# Designing a minibinder against a DUF5615 family PIN-like protein

The target is a DUF5615 family PIN-like protein from Bacteroidota.

Target sequence: MKLLFDQNISFRVISKLDTIFHGSGQVKDLGLQNYSDINIWKYAKENNFSIVTFDSDFFDLANLYGHPPKIIWLRTGNRTTQELAELLISKSEVIIDFISNPTNNELACIEIDI

Starting binder sequence: MTREEAFRLALRAYEGQREIIKALVAMAEENAGDRRLVRDLRREIKRERREARRLYREVRRAKERLNQ

Modelled complex:
């Protein structure tokens, strides 16, 4: 399974996650920096990404259109690249279960906080 | 009330809130030429999205209890 990261997230985070979330990308690196949130959401749906974000806008899209894509909403405040990578590695089993387990099909979004 | 019943009640409330938001968004789209109405609808949509986030947290909480 692969993650699509907001443009504020360094590619270094993605490389640290490669063994767990192979094929992950970042909005800017994929040339999506000028896309609206709805068009990023559509891209994620079409390309089998789950979205990782710091803000509520993608949760609001999930309220409107459901899933896929699943939304991983980080409620962590400001974090360094290293801190974010460590958080996502430490929560990787929870995230994988949320995305892949059919018992979570009633829910489009998971909030990750400390 | 059972944990399953509590979860399903919370989920129905959240899903009802989603339907309210969908209706408001559709109304704003249908009336795109009426700038004052669209502004008022967007303000209402913002309020209803806050409530949807609150209800969603209740669903998450209820699901966690169900799985304990």
């Amino acid at each position: 399974m692969k993650l699509l990261f907001d443009q504020n997230i360094s590619f270094r985070v993605i490389s640290k996650l490669d063994t767990i979330f192979h094929g992950s990308g970042q909005v800017k690196d994929l040339g999506l920096q000028n896309y609206s949130d709805i068009n990023i959401w559509k891209y994620a749906k079409e390309n089998n990404f789950s979205i990782v974000t710091f803000d509520s806008d993608f949760f609001d899209l999930a309220n409107l259109y459901g899933h896929p894509p699943k939304i991983i909403w980080l409620r962590t405040g400001n974090r360094t690249t290293q801190e974010l990578a460590e958080l996502l590695i430490s929560k990787s089993e929870v995230i994988i279960d949320f995305i892949s387990n059919p018992t979570n099909n009633e829910l489009a979004c998971i909030e990750i906080d400390i | 009330m059972t944990r399953e019943e509590a979860f399903r009640l919370a989920l129905r409330a959240y899903e009802g809130q989603r339907e309210i938001i969908k209706a408001l968004v559709a109304m704003a789209e249908e009336n795109a030429g009426d700038r004052r109405l669209v502004r008022d609808l967007r303000r209402e949509i913002k309020r209803e999205r806050r409530e949807a986030r609150r209800l969603y947290r209740e669903v998450r909480r209820a699901k966690e209890r169900l799985n304990q």

Every structure and binding outcome here is a prediction, with no measured affinity behind it.

## Step 1: R to Q at position 18, R to L at position 49

These replacements, in the binder's first and second helices respectively, leave the ranking about the same. R18 rests against target N63 and hydrogen-bonds to its backbone, whereas Q18 only grazes A62 and N63. L49 lies against target D60, as the arginine does. Elsewhere, binder R8 loses its salt bridge to target E106, and binder K22 and V25 leave target L64. The contacts don't explain why these losses cost so little. The starting design remains the current lead.

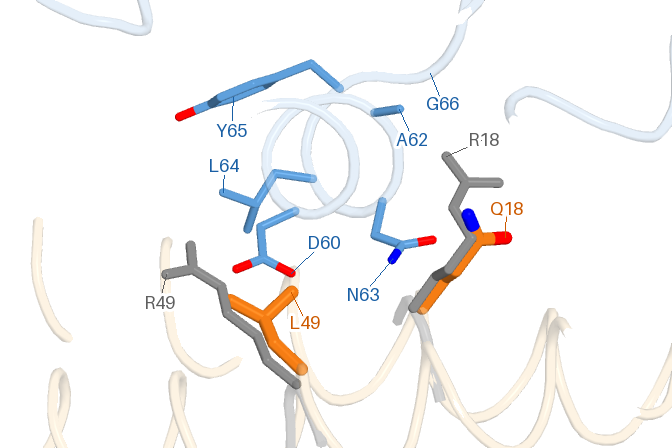
R to Q at position 18 and R to L at position 49 near target D60, N63 and L64, with old side chains gray, new ones orange and target residues blue. In every panel, a dashed line is a polar contact in that particular model; a bond that most other predictions lack is treated as absent in the text.

## Step 2: F to M at position 7, Y to R at position 56

This pair ranks worse and is dropped. The variant cannot be placed reliably on the target, so only the old contacts can guide us. F7 has no consistent partner, but Y56 sits against target F59, L107 and C109 and hydrogen-bonds to the C109 backbone. A flexible, charged arginine is plausibly a poor match for that hydrophobic patch.

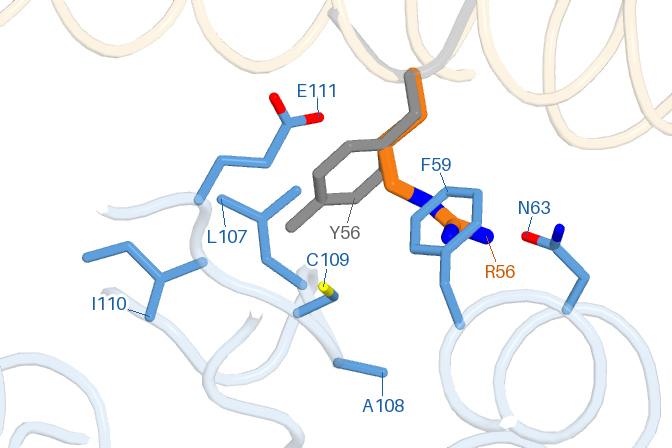
Y to R at position 56, overlaid on the earlier design's pose, near target F59, L107 and C109.

## Step 3: R to N at position 8, K to T at position 63

The calculation disfavors these replacements, and the current lead stands. In it, binder R8 pairs with target E106, and binder K63 hydrogen-bonds to the backbone of target T103. The new side chains are shorter and uncharged and may not reach those partners, though the variant's binding mode is too uncertain to tell.

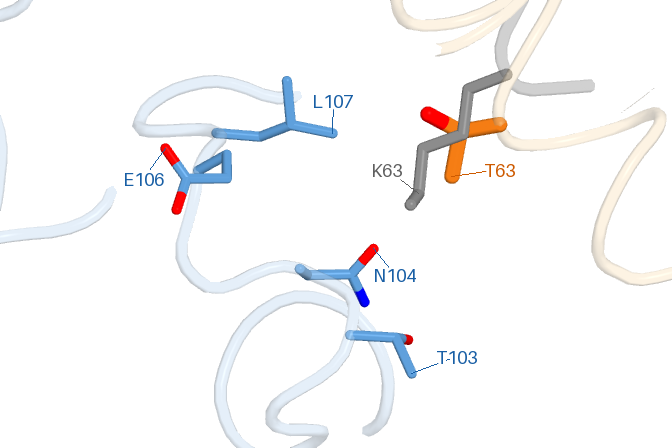
K to T at position 63, beside target T103, N104 and E106.

## Step 4: R to K at position 53, R to Q at position 60

Together, these second-helix replacements are expected to enhance affinity greatly. K53 keeps the arginine's packing against target F59 and W73 but gives up its contact with S56 and its salt bridge to D60. Binder R60 only skims target L107, C109 and I110, while Q60 settles against E111 and hydrogen-bonds to its backbone.

A neutral amide is a natural partner for the exposed backbone of a strand, and the smaller lysine head may fit better beside the aromatic rings. Neither can be credited separately, and both enter the current lead.

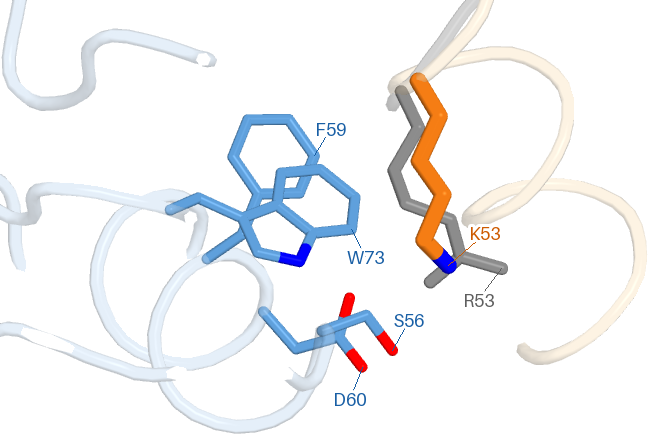
R to K at position 53, among target S56, F59, D60 and W73.

## Step 5: K to I at position 22

With this single replacement, the binder is predicted to bind better. Both side chains touch target L64 from the first helix, so the likely gain is in the quality of the contact: isoleucine offers the leucine a branched, nonpolar surface without bringing a charge along. I22 is carried forward.

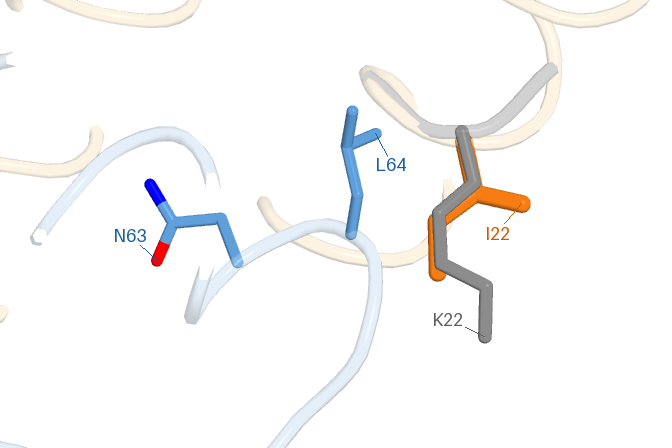
K to I at position 22, next to target N63 and L64.

## Step 6: F to R at position 7, R to W at position 18

This variant ranks far worse and is set aside. It yields no dependable model of the complex. In the current lead, F7 just brushes target E106, while R18 lies on target N63 and bonds to its backbone. Removing that anchor in favor of a bulky ring is a plausible cause, but R7 may contribute too.

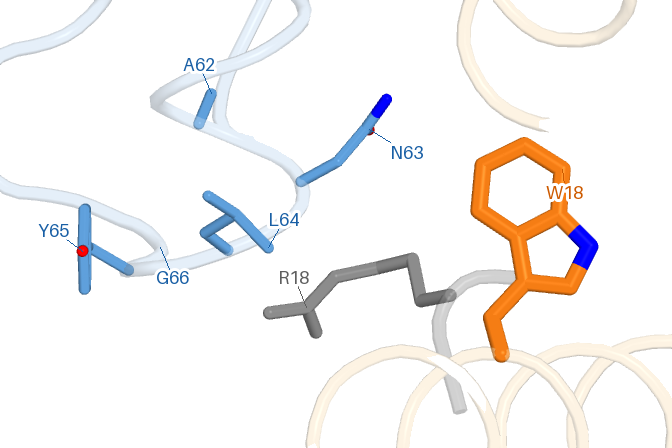
R to W at position 18, superimposed on the earlier design's pose, near target A62, N63 and L64.

## Step 7: R to Q at position 18, K to R at position 53

The pair is expected to hurt considerably and is not kept. Q18 preserves both the packing and the backbone hydrogen bond at target N63. R53 regains the salt bridge to target D60 but lacks the hydrogen bond that K53 makes to target S56 in the current lead. Even an added bond from binder Y56 to the target A108 backbone does not compensate. Since Q18 is tolerated in step 1, suspicion falls on R53, although the backgrounds differ.

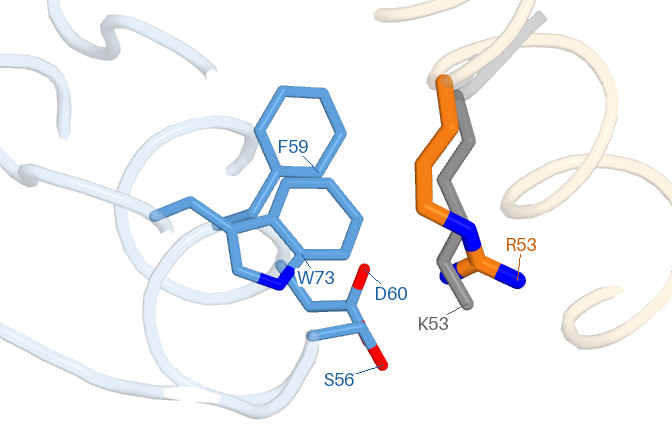
K to R at position 53, surrounded by target S56, F59, D60 and W73.

## Step 8: R to K at position 49, Y to V at position 56

These replacements are strongly disfavored, leaving the current lead unchanged. Valine reaches only target F59, giving up the tyrosine's contacts with L107 and C109, backbone hydrogen bond included. Binder K49 and K53 both form salt bridges to target D60, and binder Y14 and V59 pick up target L107. Meanwhile K53 lets go of target S56, R8 of E106, and K63 of L107. The likeliest reading is that new charge pairs cannot make up for an underfilled hydrophobic patch.

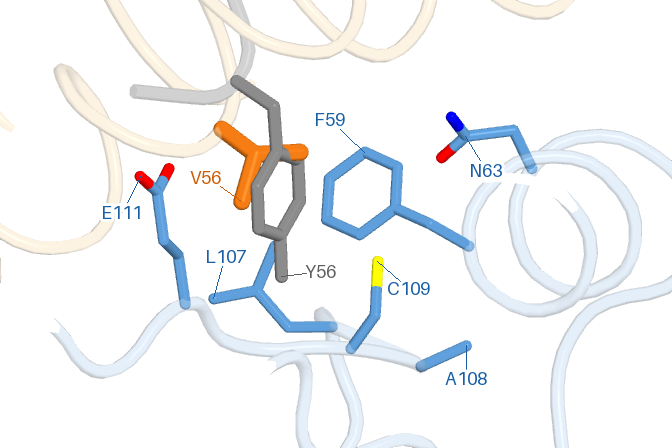
Y to V at position 56, facing target F59, L107 and C109.

## Step 9: R to M at position 18, Q to R at position 60

Predicted binding becomes much worse, and the variant is discarded. Its placement is unreliable, but the chemistry suggests a reason. The methionine side chain cannot donate R18's hydrogen bond to the target N63 backbone, and the other replacement removes the glutamine that lies along target I110 and E111 and bonds to the E111 backbone. Either loss could matter.

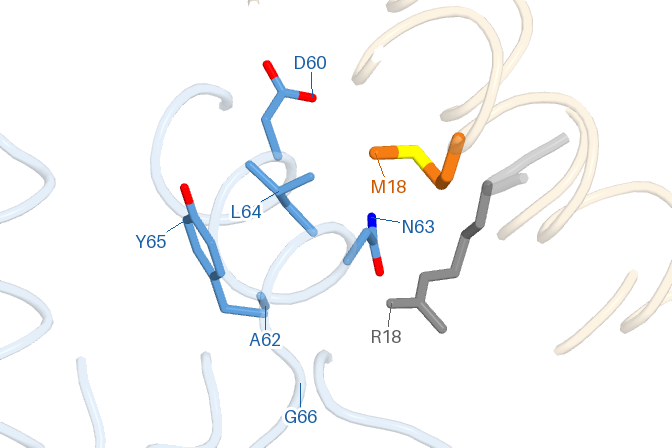
R to M at position 18, near target D60, N63 and L64.

## Step 10: L to W at position 11

On its own, this first-helix replacement ranks far worse, so leucine stays. L11 leans on target E106, and W11 extends the contact to L107. Farther off, binder K53 trades its hydrogen bond to target S56 for a salt bridge to D60. The large ring may nudge the binder out of its preferred seating, which would outweigh the extra surface it covers.

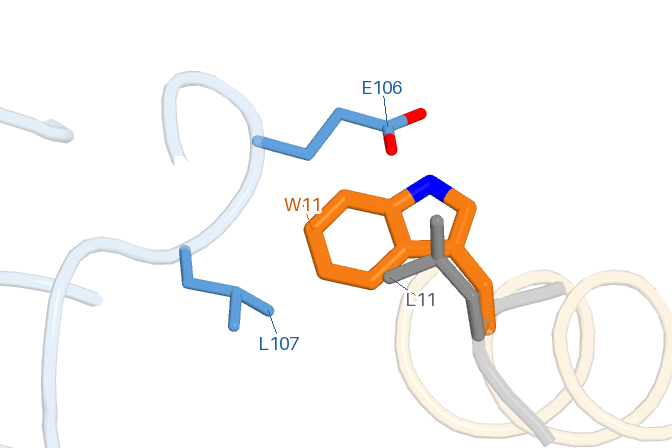
L to W at position 11, against target E106 and L107.

## Step 11: R to W at position 49

Tryptophan here is expected to reduce affinity sharply and is not adopted. R49 lies against target D60, whereas the variant finds no well-defined position on the target. Because leucine is tolerated in step 1, albeit with a second replacement, the ring's bulk seems a likelier problem than the lost charge.

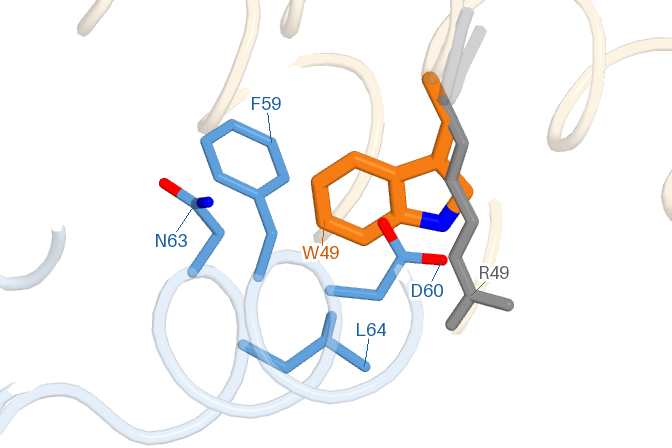
R to W at position 49, near target F59, D60 and N63.

## Step 12: F to Y at position 7, Y to F at position 56

The calculation favors this pair, which becomes the current lead. With its added hydroxyl, Y7 turns a glancing contact with target E106 into packing and a hydrogen bond. F56 loses the bond to the C109 backbone and the L107 contact, but lies against target F59, C109 and E111. Binder Y14 also gains target F59, and binder K63 moves its hydrogen bond from the T103 backbone to N104.

The ring at position 56 thus appears more important than its hydroxyl, though Y7 could be masking a cost.

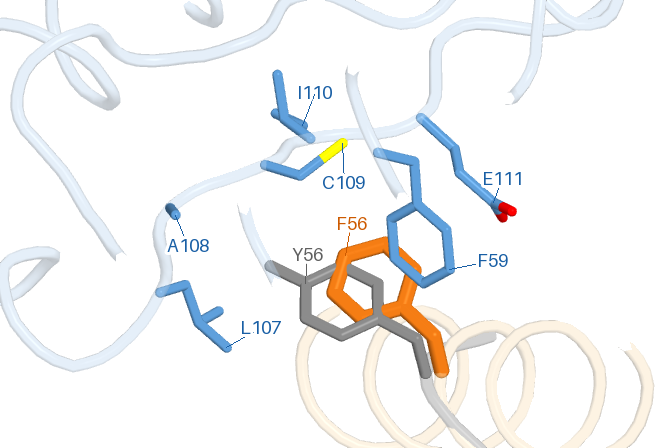
Y to F at position 56, alongside target F59, C109 and E111.

## Step 13: L to Y at position 11, R to N at position 18

This combination is predicted to bind worse and goes no further. Like tryptophan, Y11 reaches target L107 as well as E106, and binder K53 again switches from target S56 to D60. N18 hydrogen-bonds to target N63 itself in place of its backbone, while binder Y14 stops packing there. The echo of step 10 suggests crowding at position 11, but the shorter residue at 18 may share the blame.

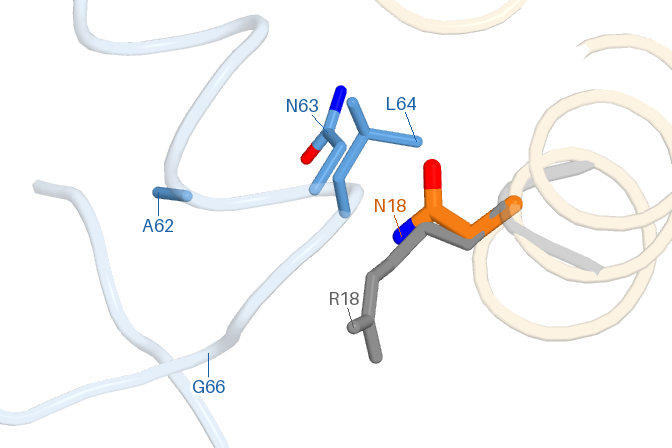
R to N at position 18, beside target A62, N63 and L64.

## Step 14: A to M at position 52

This second-helix replacement ranks worse, and alanine is retained. A52 scarcely reaches target F59 and N63, while M52 presses against both. However, binder Y14 loses its packing on those same residues, and binder F56 loses target E111. Methionine seems to compete for space that its aromatic neighbors use better.

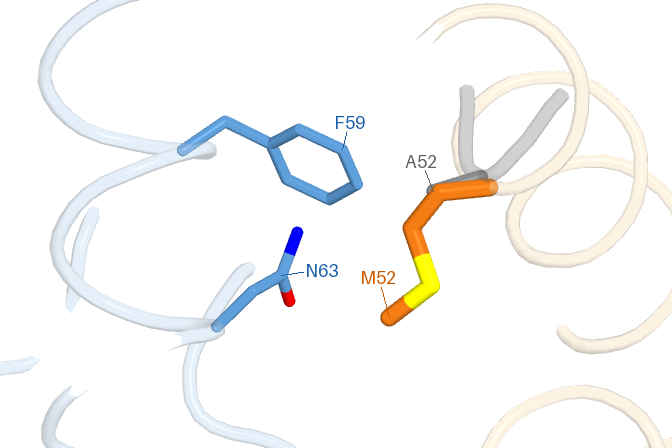
A to M at position 52, facing target F59 and N63.

## Step 15: L to V at position 11

This replacement is expected neither to help nor to hurt appreciably. Valine keeps only a faint contact with target E106, so the leucine's packing there probably contributes little. The position appears to accept a smaller side chain much more readily than a larger one. The current lead keeps L11.

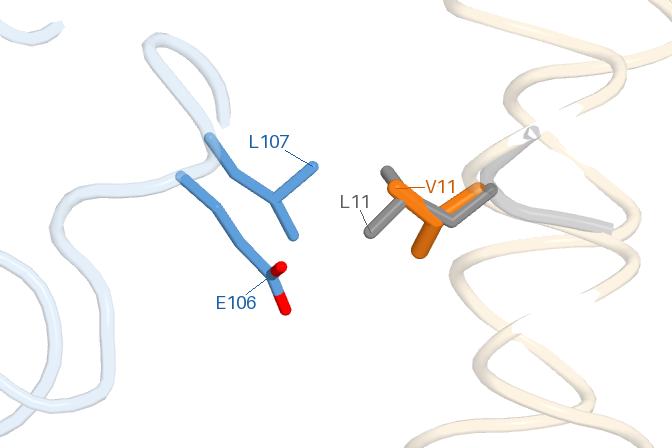
L to V at position 11, near target E106 and L107.

## Step 16: R to Y at position 18, A to S at position 52

The resulting design ranks far worse and is dropped. Y18 still touches target N63 but makes no hydrogen bond to its backbone, and S52 merely grazes target F59. Binder Y7 loses its packing on target E106, V25 leaves L64, and K53 loses its bond to S56. Such scattered losses suggest a shifted binder, though which replacement causes it is unclear.

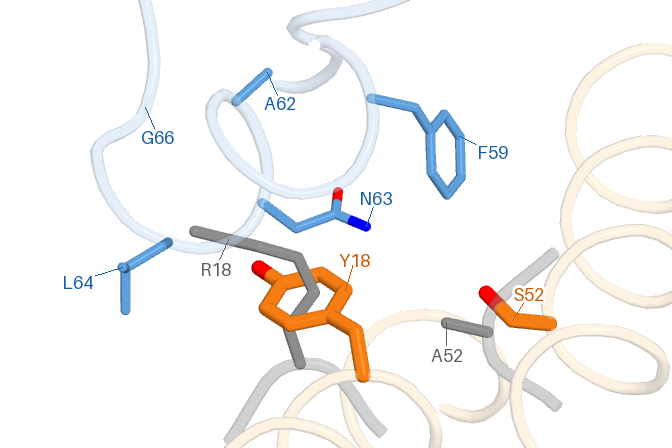
R to Y at position 18 and A to S at position 52, around target F59, N63 and L64.

## Step 17: R to W at position 18, I to V at position 22

These replacements are expected to reduce affinity substantially, and neither is kept. W18 spreads across target F59, D60, N63 and L64 but forfeits the backbone hydrogen bond. V22 hardly reaches L64, binder V25 loses it, and Y7 no longer packs against target E106. Broad contact from one ring apparently cannot replace a polar anchor and a well-covered leucine.

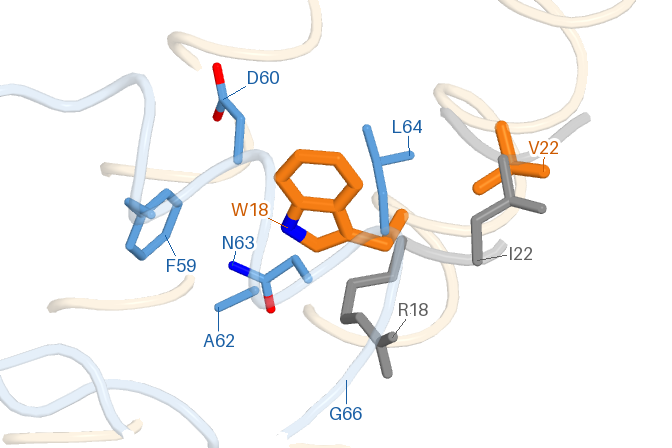
R to W at position 18 and I to V at position 22, near target F59, D60, N63 and L64.

## The final design and what the target wants

The best design is the one from step 12, carrying Y7, I22, K53, F56 and Q60. It ranks far better than the start, and its interface is modelled with confidence.

Final sequence: MTREEAYRLALRAYEGQREIIIALVAMAEENAGDRRLVRDLRREIKRERREAKRLFREVQRAKERLNQ

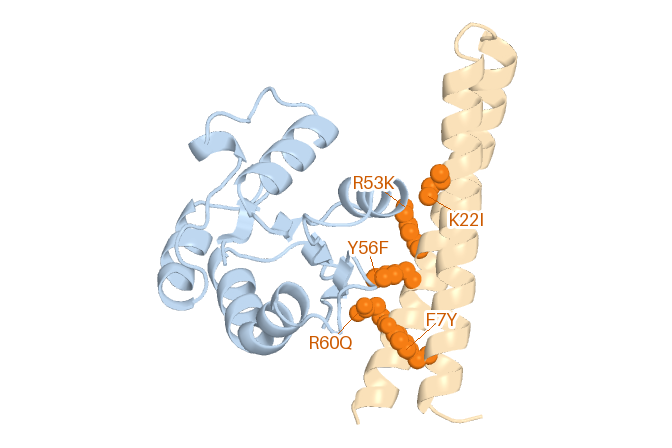
The final complex, with the target pale blue, the binder pale orange and side chains that differ from the start as orange spheres.

On the binder's second helix, the predictions favor an aromatic ring at position 56 over target F59 and C109, lysine at 53 against target S56, F59 and W73, and glutamine at 60 along target I110 and E111. These preferences all come from paired replacements. Around them, binder R49 rests on target D60, R57 forms salt bridges with E111 and D113 despite the nearby positive R75, V59 covers L107, and K63 bonds to N104.

On the first helix, they favor nonpolar cover for target L64 from I22 and V25, with isoleucine at 22 the only gain shown in isolation. Target N63 is served by hydrogen bonds from binder Y14 and R18, and no variant that replaces R18 ranks better. Target E106 takes a hydrogen bond from Y7 and a salt bridge from R8, with a modest aliphatic residue at 11 beside them.

The calculation disfavors added bulk at binder positions 11, 49 and 52, as well as variants with rings at 18 or nonaromatic residues at 56. Extra salt bridges to target D60 are no sign of progress, since they repeatedly appear in designs that rank worse. What the predictions favor is side chains sized to their sites, leaving their neighbors' contacts intact.